Side-chain changes in a minibinder against a Streptomyces protein kinase

The target is a Streptomyces protein kinase, possibly a single domain of it: MPLPAFARDWTETRWDRFAATSSETGLFRGDTLLHTDINPSNMLVAGRRVWAVDWAWPTRGAGFIAPALLVVQLLASGHTPAEAEKWAARIPAWREAEPEAVDAFAAAGLRMYRERTRRRPAEEWLTVMVRAYGAWTSHRGVGVPPASAGV

The starting binder has 66 residues: MSVKERFKRLITKKGLESWFKSKGLDIDEIVETMSDEQLVLLLMYVFLKNGVPPDKELIELFVEVF

In silico complex, binder last:
């Protein structure tokens, strides 16, 4: 069934502004439908129906993104990067991904969570995510300079 | 066992029904309307928000669905 016309513009762009360069954003493109924007608030708007039209609209992006999010959550829960990536490697879309794309995604994720933590420093789960992405980028050999030293 | 049944089992196993109730969410309606991928991603989100590490069953479900 074709998507509605307005849904055709839902390219997955959440990580784009955290890419090192604009050309890196091409590494996050793809035709895989991603159901990665779960928002429980949208479920409450739907009343007794679980989902309103606006919750969790799929986006189109690179196929490795879903297994990459599994990697990060396993890191956040205490798995090593090698263990987490071993699980992800059971997923074909991970195995098909260019290492450069995964590297760029991990770096963009670290930049994203550093900014989120700066904006909400009392939220410990954000700090956990910064540590997870930090361990992941280190494991992959990707240098991500810290944010500027200003307070 | 279906993804829907495994979703409910994992929620019960980890005692997370109260989280869904606190958000006004009906688990039976969720499993009847969400795709398998959405159910797995919701599980990952709920585990994270509640500080519950993904167990092997959840990780295997993720791998099977994706």
């Amino acid at each position: 069934m074709p998507l509605p016309a307005f849904a055709r513009d839902w390219t997955e762009t959440r990580w784009d502004r955290f890419a090192a360069t604009s050309s890196e954003t091409g590494l996050f493109r793809g035709d895989t439908l991603l159901h990665t924007d779960i928002n429980p608030s949208n479920m409450l708007v739907a009343g007794r129906r679980v989902w309103a039209v606006d919750w969790a609209w799929p986006t189109r992006g690179a196929g490795f993104i879903a297994p990459a999010l599994l990697v990060v959550q396993l890191l956040a829960s205490g798995h090593t990067p090698a263990e987490a990536e071993k699980w992800a490697a059971r997923i074909p879309a991970w195995r098909e991904a260019e290492p450069e794309a995964v590297d760029a995604f991990a770096a963009a994720g670290l930049r994203m969570y550093r900014e989120r933590t700066r904006r909400r420093p009392a939220e410990e789960w954000l700090t956990v995510m910064v540590r997870a992405y930090g361990a992941w980028t280190s494991h992959r050999g990707v240098g991500v300079p810290p944010a500027s030293a200003g307070v | 066992m279906s993804v829907k049944e495994r979703f409910k089992r994992l929620i019960t196993k980890k005692g997370l029904e109260s989280w869904f109730k606190s958000k006004g969410l009906d688990i039976d309606e969720i499993v009847e309307t969400m795709s398998d991928e959405q159910l797995v991603l919701l599980l990952m989100y709920v585990f994270l928000k509640n500080g519950v590490p993904p167990d092997k069953e959840l990780i295997e479900l993720f791998v099977e669905v994706f």

The site is largely hydrophobic. Binder helix 5 and its flanking loops cover target A66, L70, L74, W87 and I91, while helix 4 meets target H35, P40 and Q73. Helix 3 and the preceding loop reach target M43, R48, R49 and V50.

All structures and binding outcomes here are computed, not measured. Each mutant is made from and compared with the baseline, the best design so far. Substitutions are always in the binder, and target residues are labelled as such.

After L25I+F62Y+F66W, predicted affinity is far lower. Y62 adds a hydrogen bond to the backbone of target A66, W66 keeps its neighbours, and residue 25 moves from target M43 to V50. However, binder M44 loses target L70 and its backbone hydrogen bond to target Q73, so the larger rings may disturb the fit elsewhere.

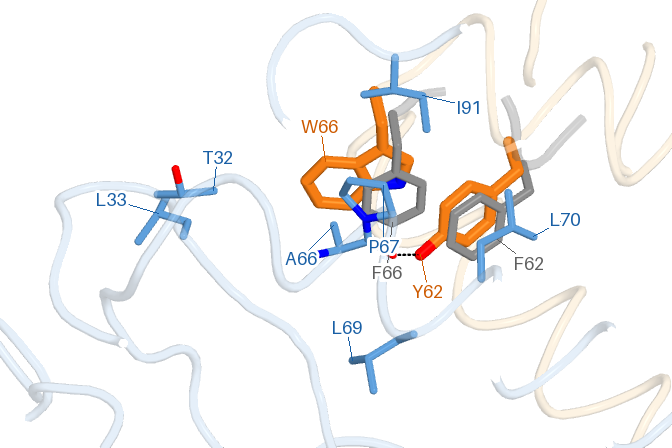
F62Y and F66W near target A66, L70 and I91, with old side chains gray, new ones orange and target residues blue. Dashes in these pictures mark polar contacts in a single prediction; the text goes by what most predictions agree on, which may be fewer bonds.

The model estimates that K56F+I59L+F62W greatly diminishes binding. The original residues cover the patch around target L70, L74 and W87, whereas the mutant cannot be placed reliably. All the replacements are hydrophobic, which suggests that shape matters too.

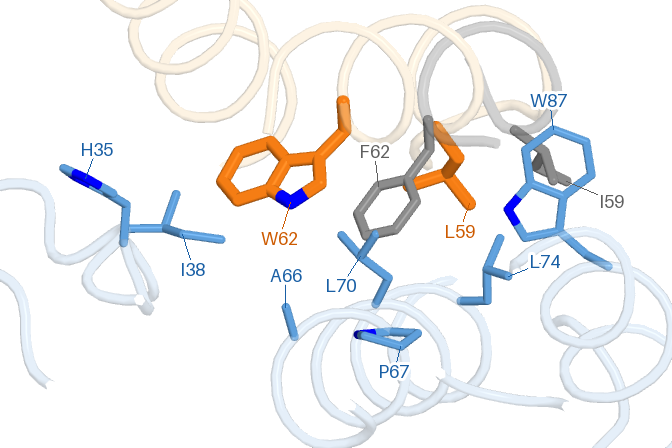
I59L and F62W beside target L70, L74 and W87.

Under Q38L+K56Y+F66W, modelled binding is worse. L38 retains target H35 and W55, and Y56 retains target W87, but W66 loses target I91. Tryptophan may be too bulky there, though the other substitutions could also contribute.

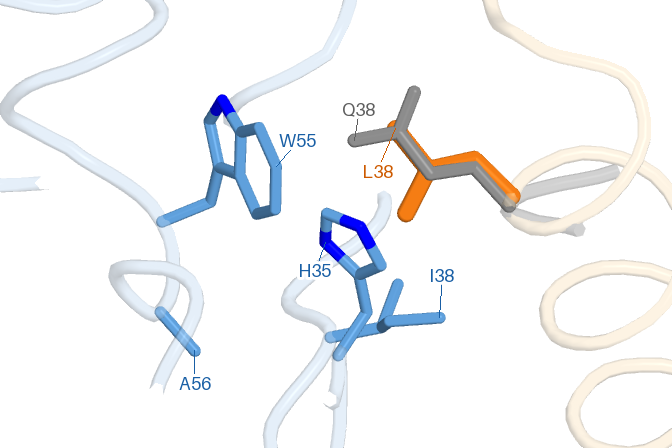
Q38L beside target H35 and W55.

After E29D+Y45M+F62L, expected affinity is far lower, and the binder's position is uncertain. In the baseline, E29 forms a salt bridge with target R49, Y45 rests on target P40, and F62 meets target A66, L70 and I91. With all these disturbed together, the cause stays open.

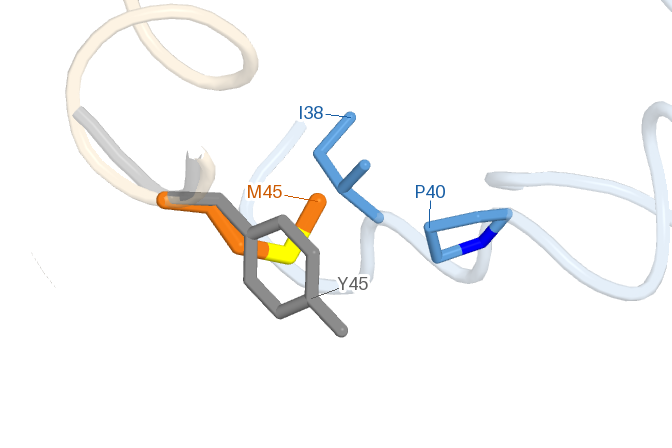
Y45M, overlaid on the baseline pose, near target I38 and P40.

The model estimates that S35M+F62V diminishes binding. M35 reaches target L33, but V62 keeps only target L70, losing target A66 and I91. The binder shifts, and K56 leaves target W87. Valine probably cannot span the surface that the phenyl ring covers.

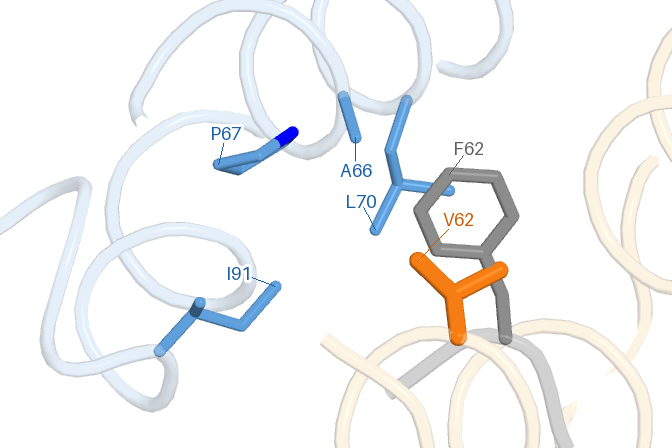
F62V among target A66, L70 and I91.

Under M34W+M44L, predicted binding is about the same. Residue 34 trades target W51 for M43, while L44 adds target L69 and preserves the hydrogen bond to target Q73. That bond uses the binder's backbone, which may explain why it survives. Neither substitution is kept.

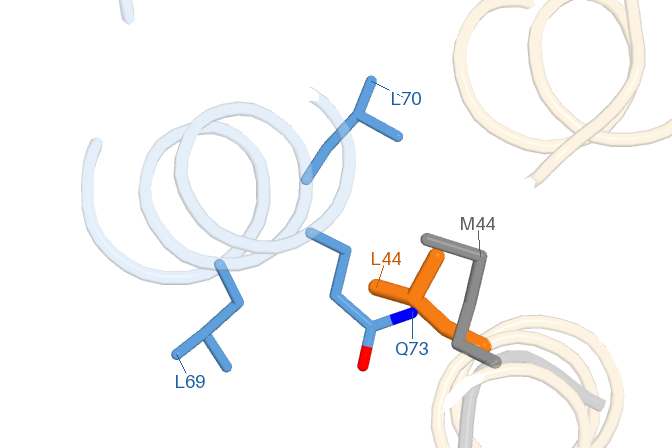
M44L beside target L69, L70 and Q73.

After L48D+E60S, computed affinity is far lower, with no dependable placement. Originally, L48 grazes target Q73 and E60 lies against target W87. Charge near an interface can be costly to strip of water, and serine has little reach, so either substitution might be responsible.

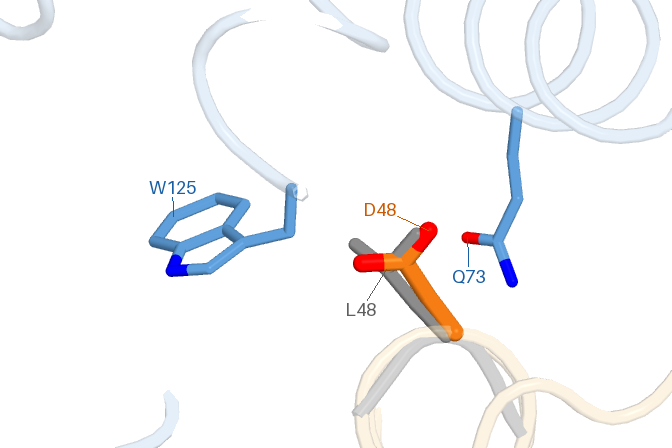
L48D, overlaid on the baseline pose, near target Q73 and W125.

The model estimates that L25Y+T33M+K56W sharply diminishes binding, leaving the complex poorly defined. In the baseline, L25 meets target M43, K56 meets target W87, and T33 has no consistent partner. The bulky aromatics may crowd the site, but no reliable contacts confirm this.

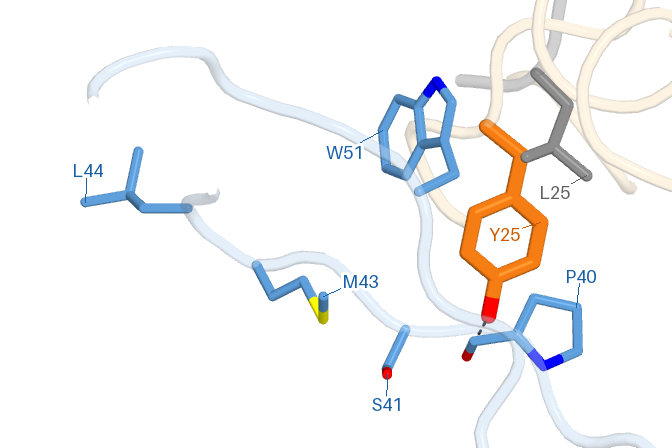
L25Y near target P40, M43 and W51.

Under E29P+K49E+K56E, predicted binding is better, and this becomes the baseline. P29 touches target R49 without the former salt bridge, residue 49 gives up a faint contact with target W125, and E56 stays against target W87. These contacts do not explain the gain. Replacing lysines with glutamates may suit a site bordered by arginines, including target R90.

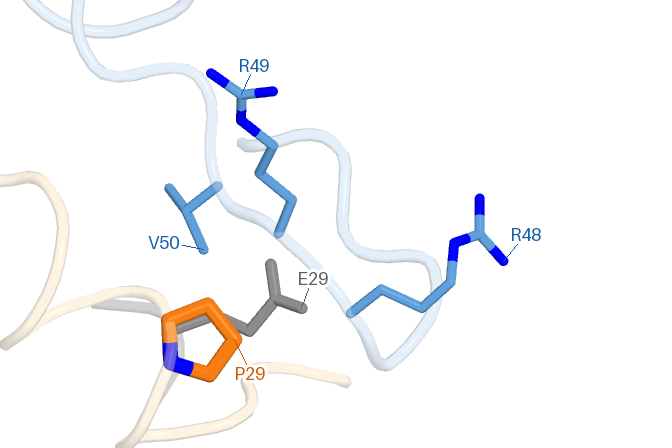
E29P beside target R48, R49 and V50.

After D26P+I59V, expected affinity is lower. P26 finds target M43, but residue 59 exchanges target L74 and W87 for L70. The binder shifts, taking Q38 and M41's predecessor, L41, off target H35. The shorter valine may seat helix 5 differently, or proline may redirect the loop.

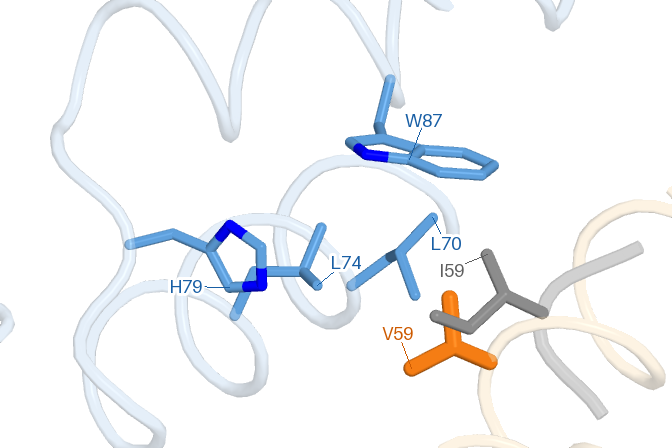
I59V among target L70, L74 and W87.

The model estimates that D26T+I30H+F66V greatly diminishes binding, and it finds no convincing arrangement. Beforehand, D26 has no regular partner, I30 brushes target M43, and F66 covers target A66 and I91. Losing that ring and bringing polar histidine to a hydrophobic surface are both plausible costs.

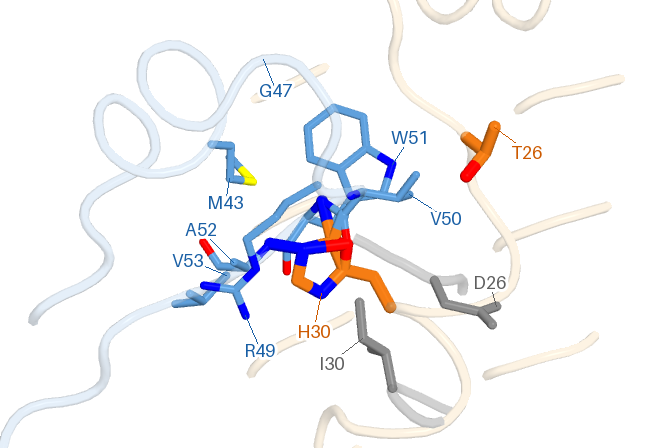
I30H and D26T near target M43, R49 and V50.

Under L48Y+P54M+E56V, modelled binding is worse. M54 keeps target L74 and adds target Q73, but Y48 loses target Q73 and V56 hardly reaches target W87. Valine's short reach and weaker helix preference may contribute.

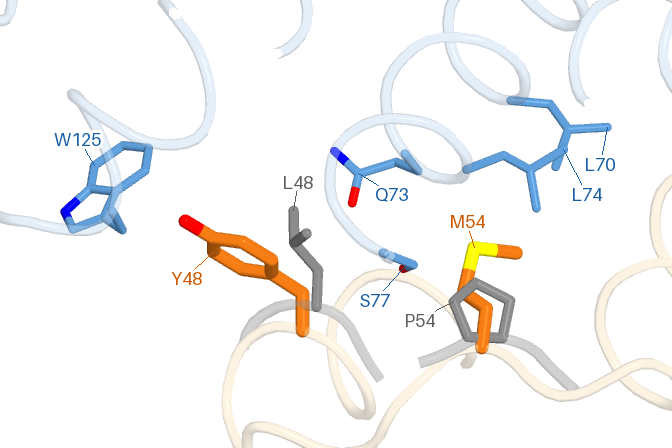
P54M and L48Y near target Q73, L74 and W125.

After P29V+L41M, predicted affinity is higher, and both substitutions are carried forward. V29 only skims target V50, M41 keeps target H35 but not target I38, and binder P54 gains target Q73. Flexible methionine, or removing proline from helix 3, may let the binder settle better.

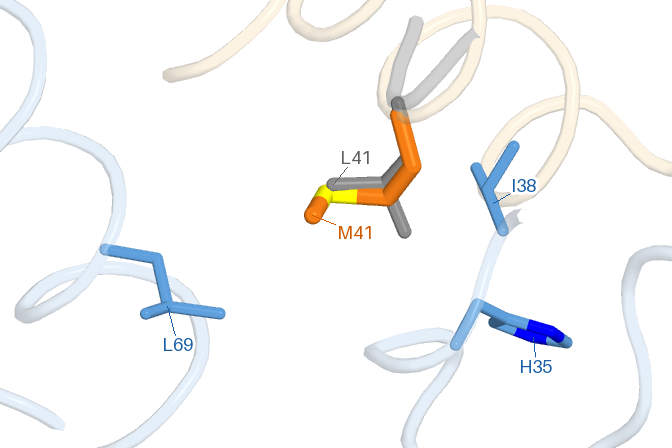
L41M beside target H35, I38 and L69.

The model estimates that M41V+V63I severely diminishes binding. V41 scarcely reaches target H35. I63 adds target W87, but binder E60 loses that residue, and F62 loses target P67. Position 41 may need a longer side chain, and extra bulk at 63 may displace its neighbours.

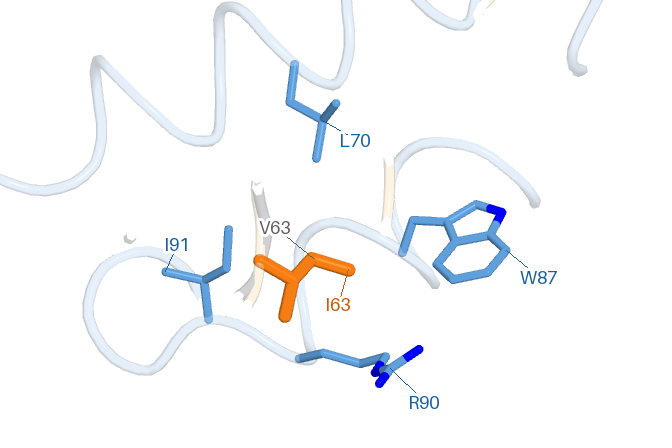
V63I among target W87, R90 and I91.

Under L48V+I59P, computed binding is far worse. Residue 48 remains marginal and P59 still meets target L74 and W87, but binder P54 loses target Q73 and L74. Proline lacks the backbone NH used in helical hydrogen bonds, so it may strain helix 5 even while keeping its contacts.

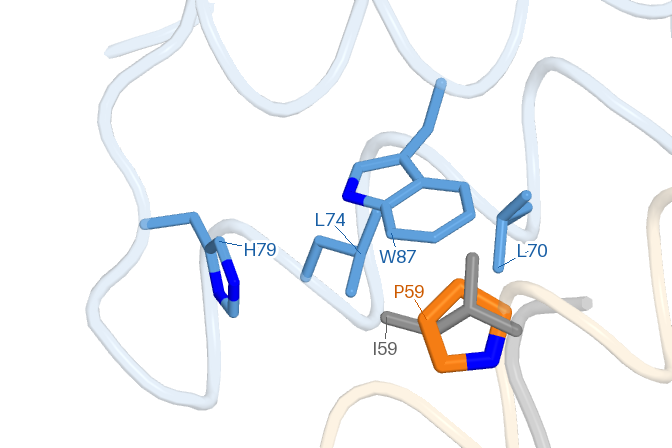
I59P beside target L74 and W87.

After T33N+Y45A, predicted affinity is higher, making this the baseline. Residue 33 still only brushes target V50. Alanine gives up most of tyrosine's contact with target P40, but binder L42 now reaches that proline and L48 settles against target Q73. Removing the ring may let helix 4 sit closer, although T33N could contribute.

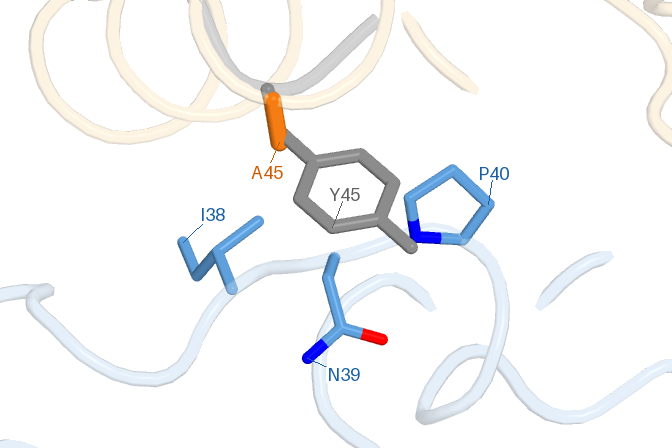
Y45A beside target I38, N39 and P40.

This last baseline is the best design overall, with far better predicted binding than the start. It carries E29V+T33N+L41M+Y45A+K49E+K56E: MSVKERFKRLITKKGLESWFKSKGLDIDVIVENMSDEQLVMLLMAVFLENGVPPDEELIELFVEVF

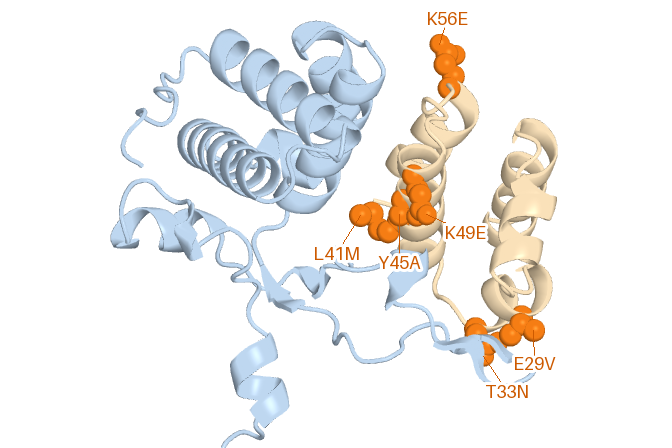
The final complex, with the target pale blue, the binder pale orange and side chains that differ from the start as orange spheres.

The predictions favor a closely fitted hydrophobic face, though every preference is inferred from substitutions made in combination. On the binder, they favor I59 against target L74 and W87, F62 against target A66, P67, L70 and I91, V63 against target R90 and I91, and F66 against target A66 and I91. Every mutant altering these positions fares worse, even with similar replacements.

Along helix 4, the model favors a long, flexible M41 beside target H35, and a small A45 with L42 covering target I38, P40 and M43. Methionine or leucine at 44 can preserve the backbone hydrogen bond to target Q73, which binder L48 and P54 also touch. Aliphatic L25 and I30 suit target M43. Glutamates at binder 49 and 56 accompany improvement, and E60 ends up paired with target R90, while the salt bridge from binder 29 appears dispensable. The predictions argue against aromatics at binder 25 or 56, larger rings at 62 or 66, valine at 41, 59, 62 or 66, and proline at 59.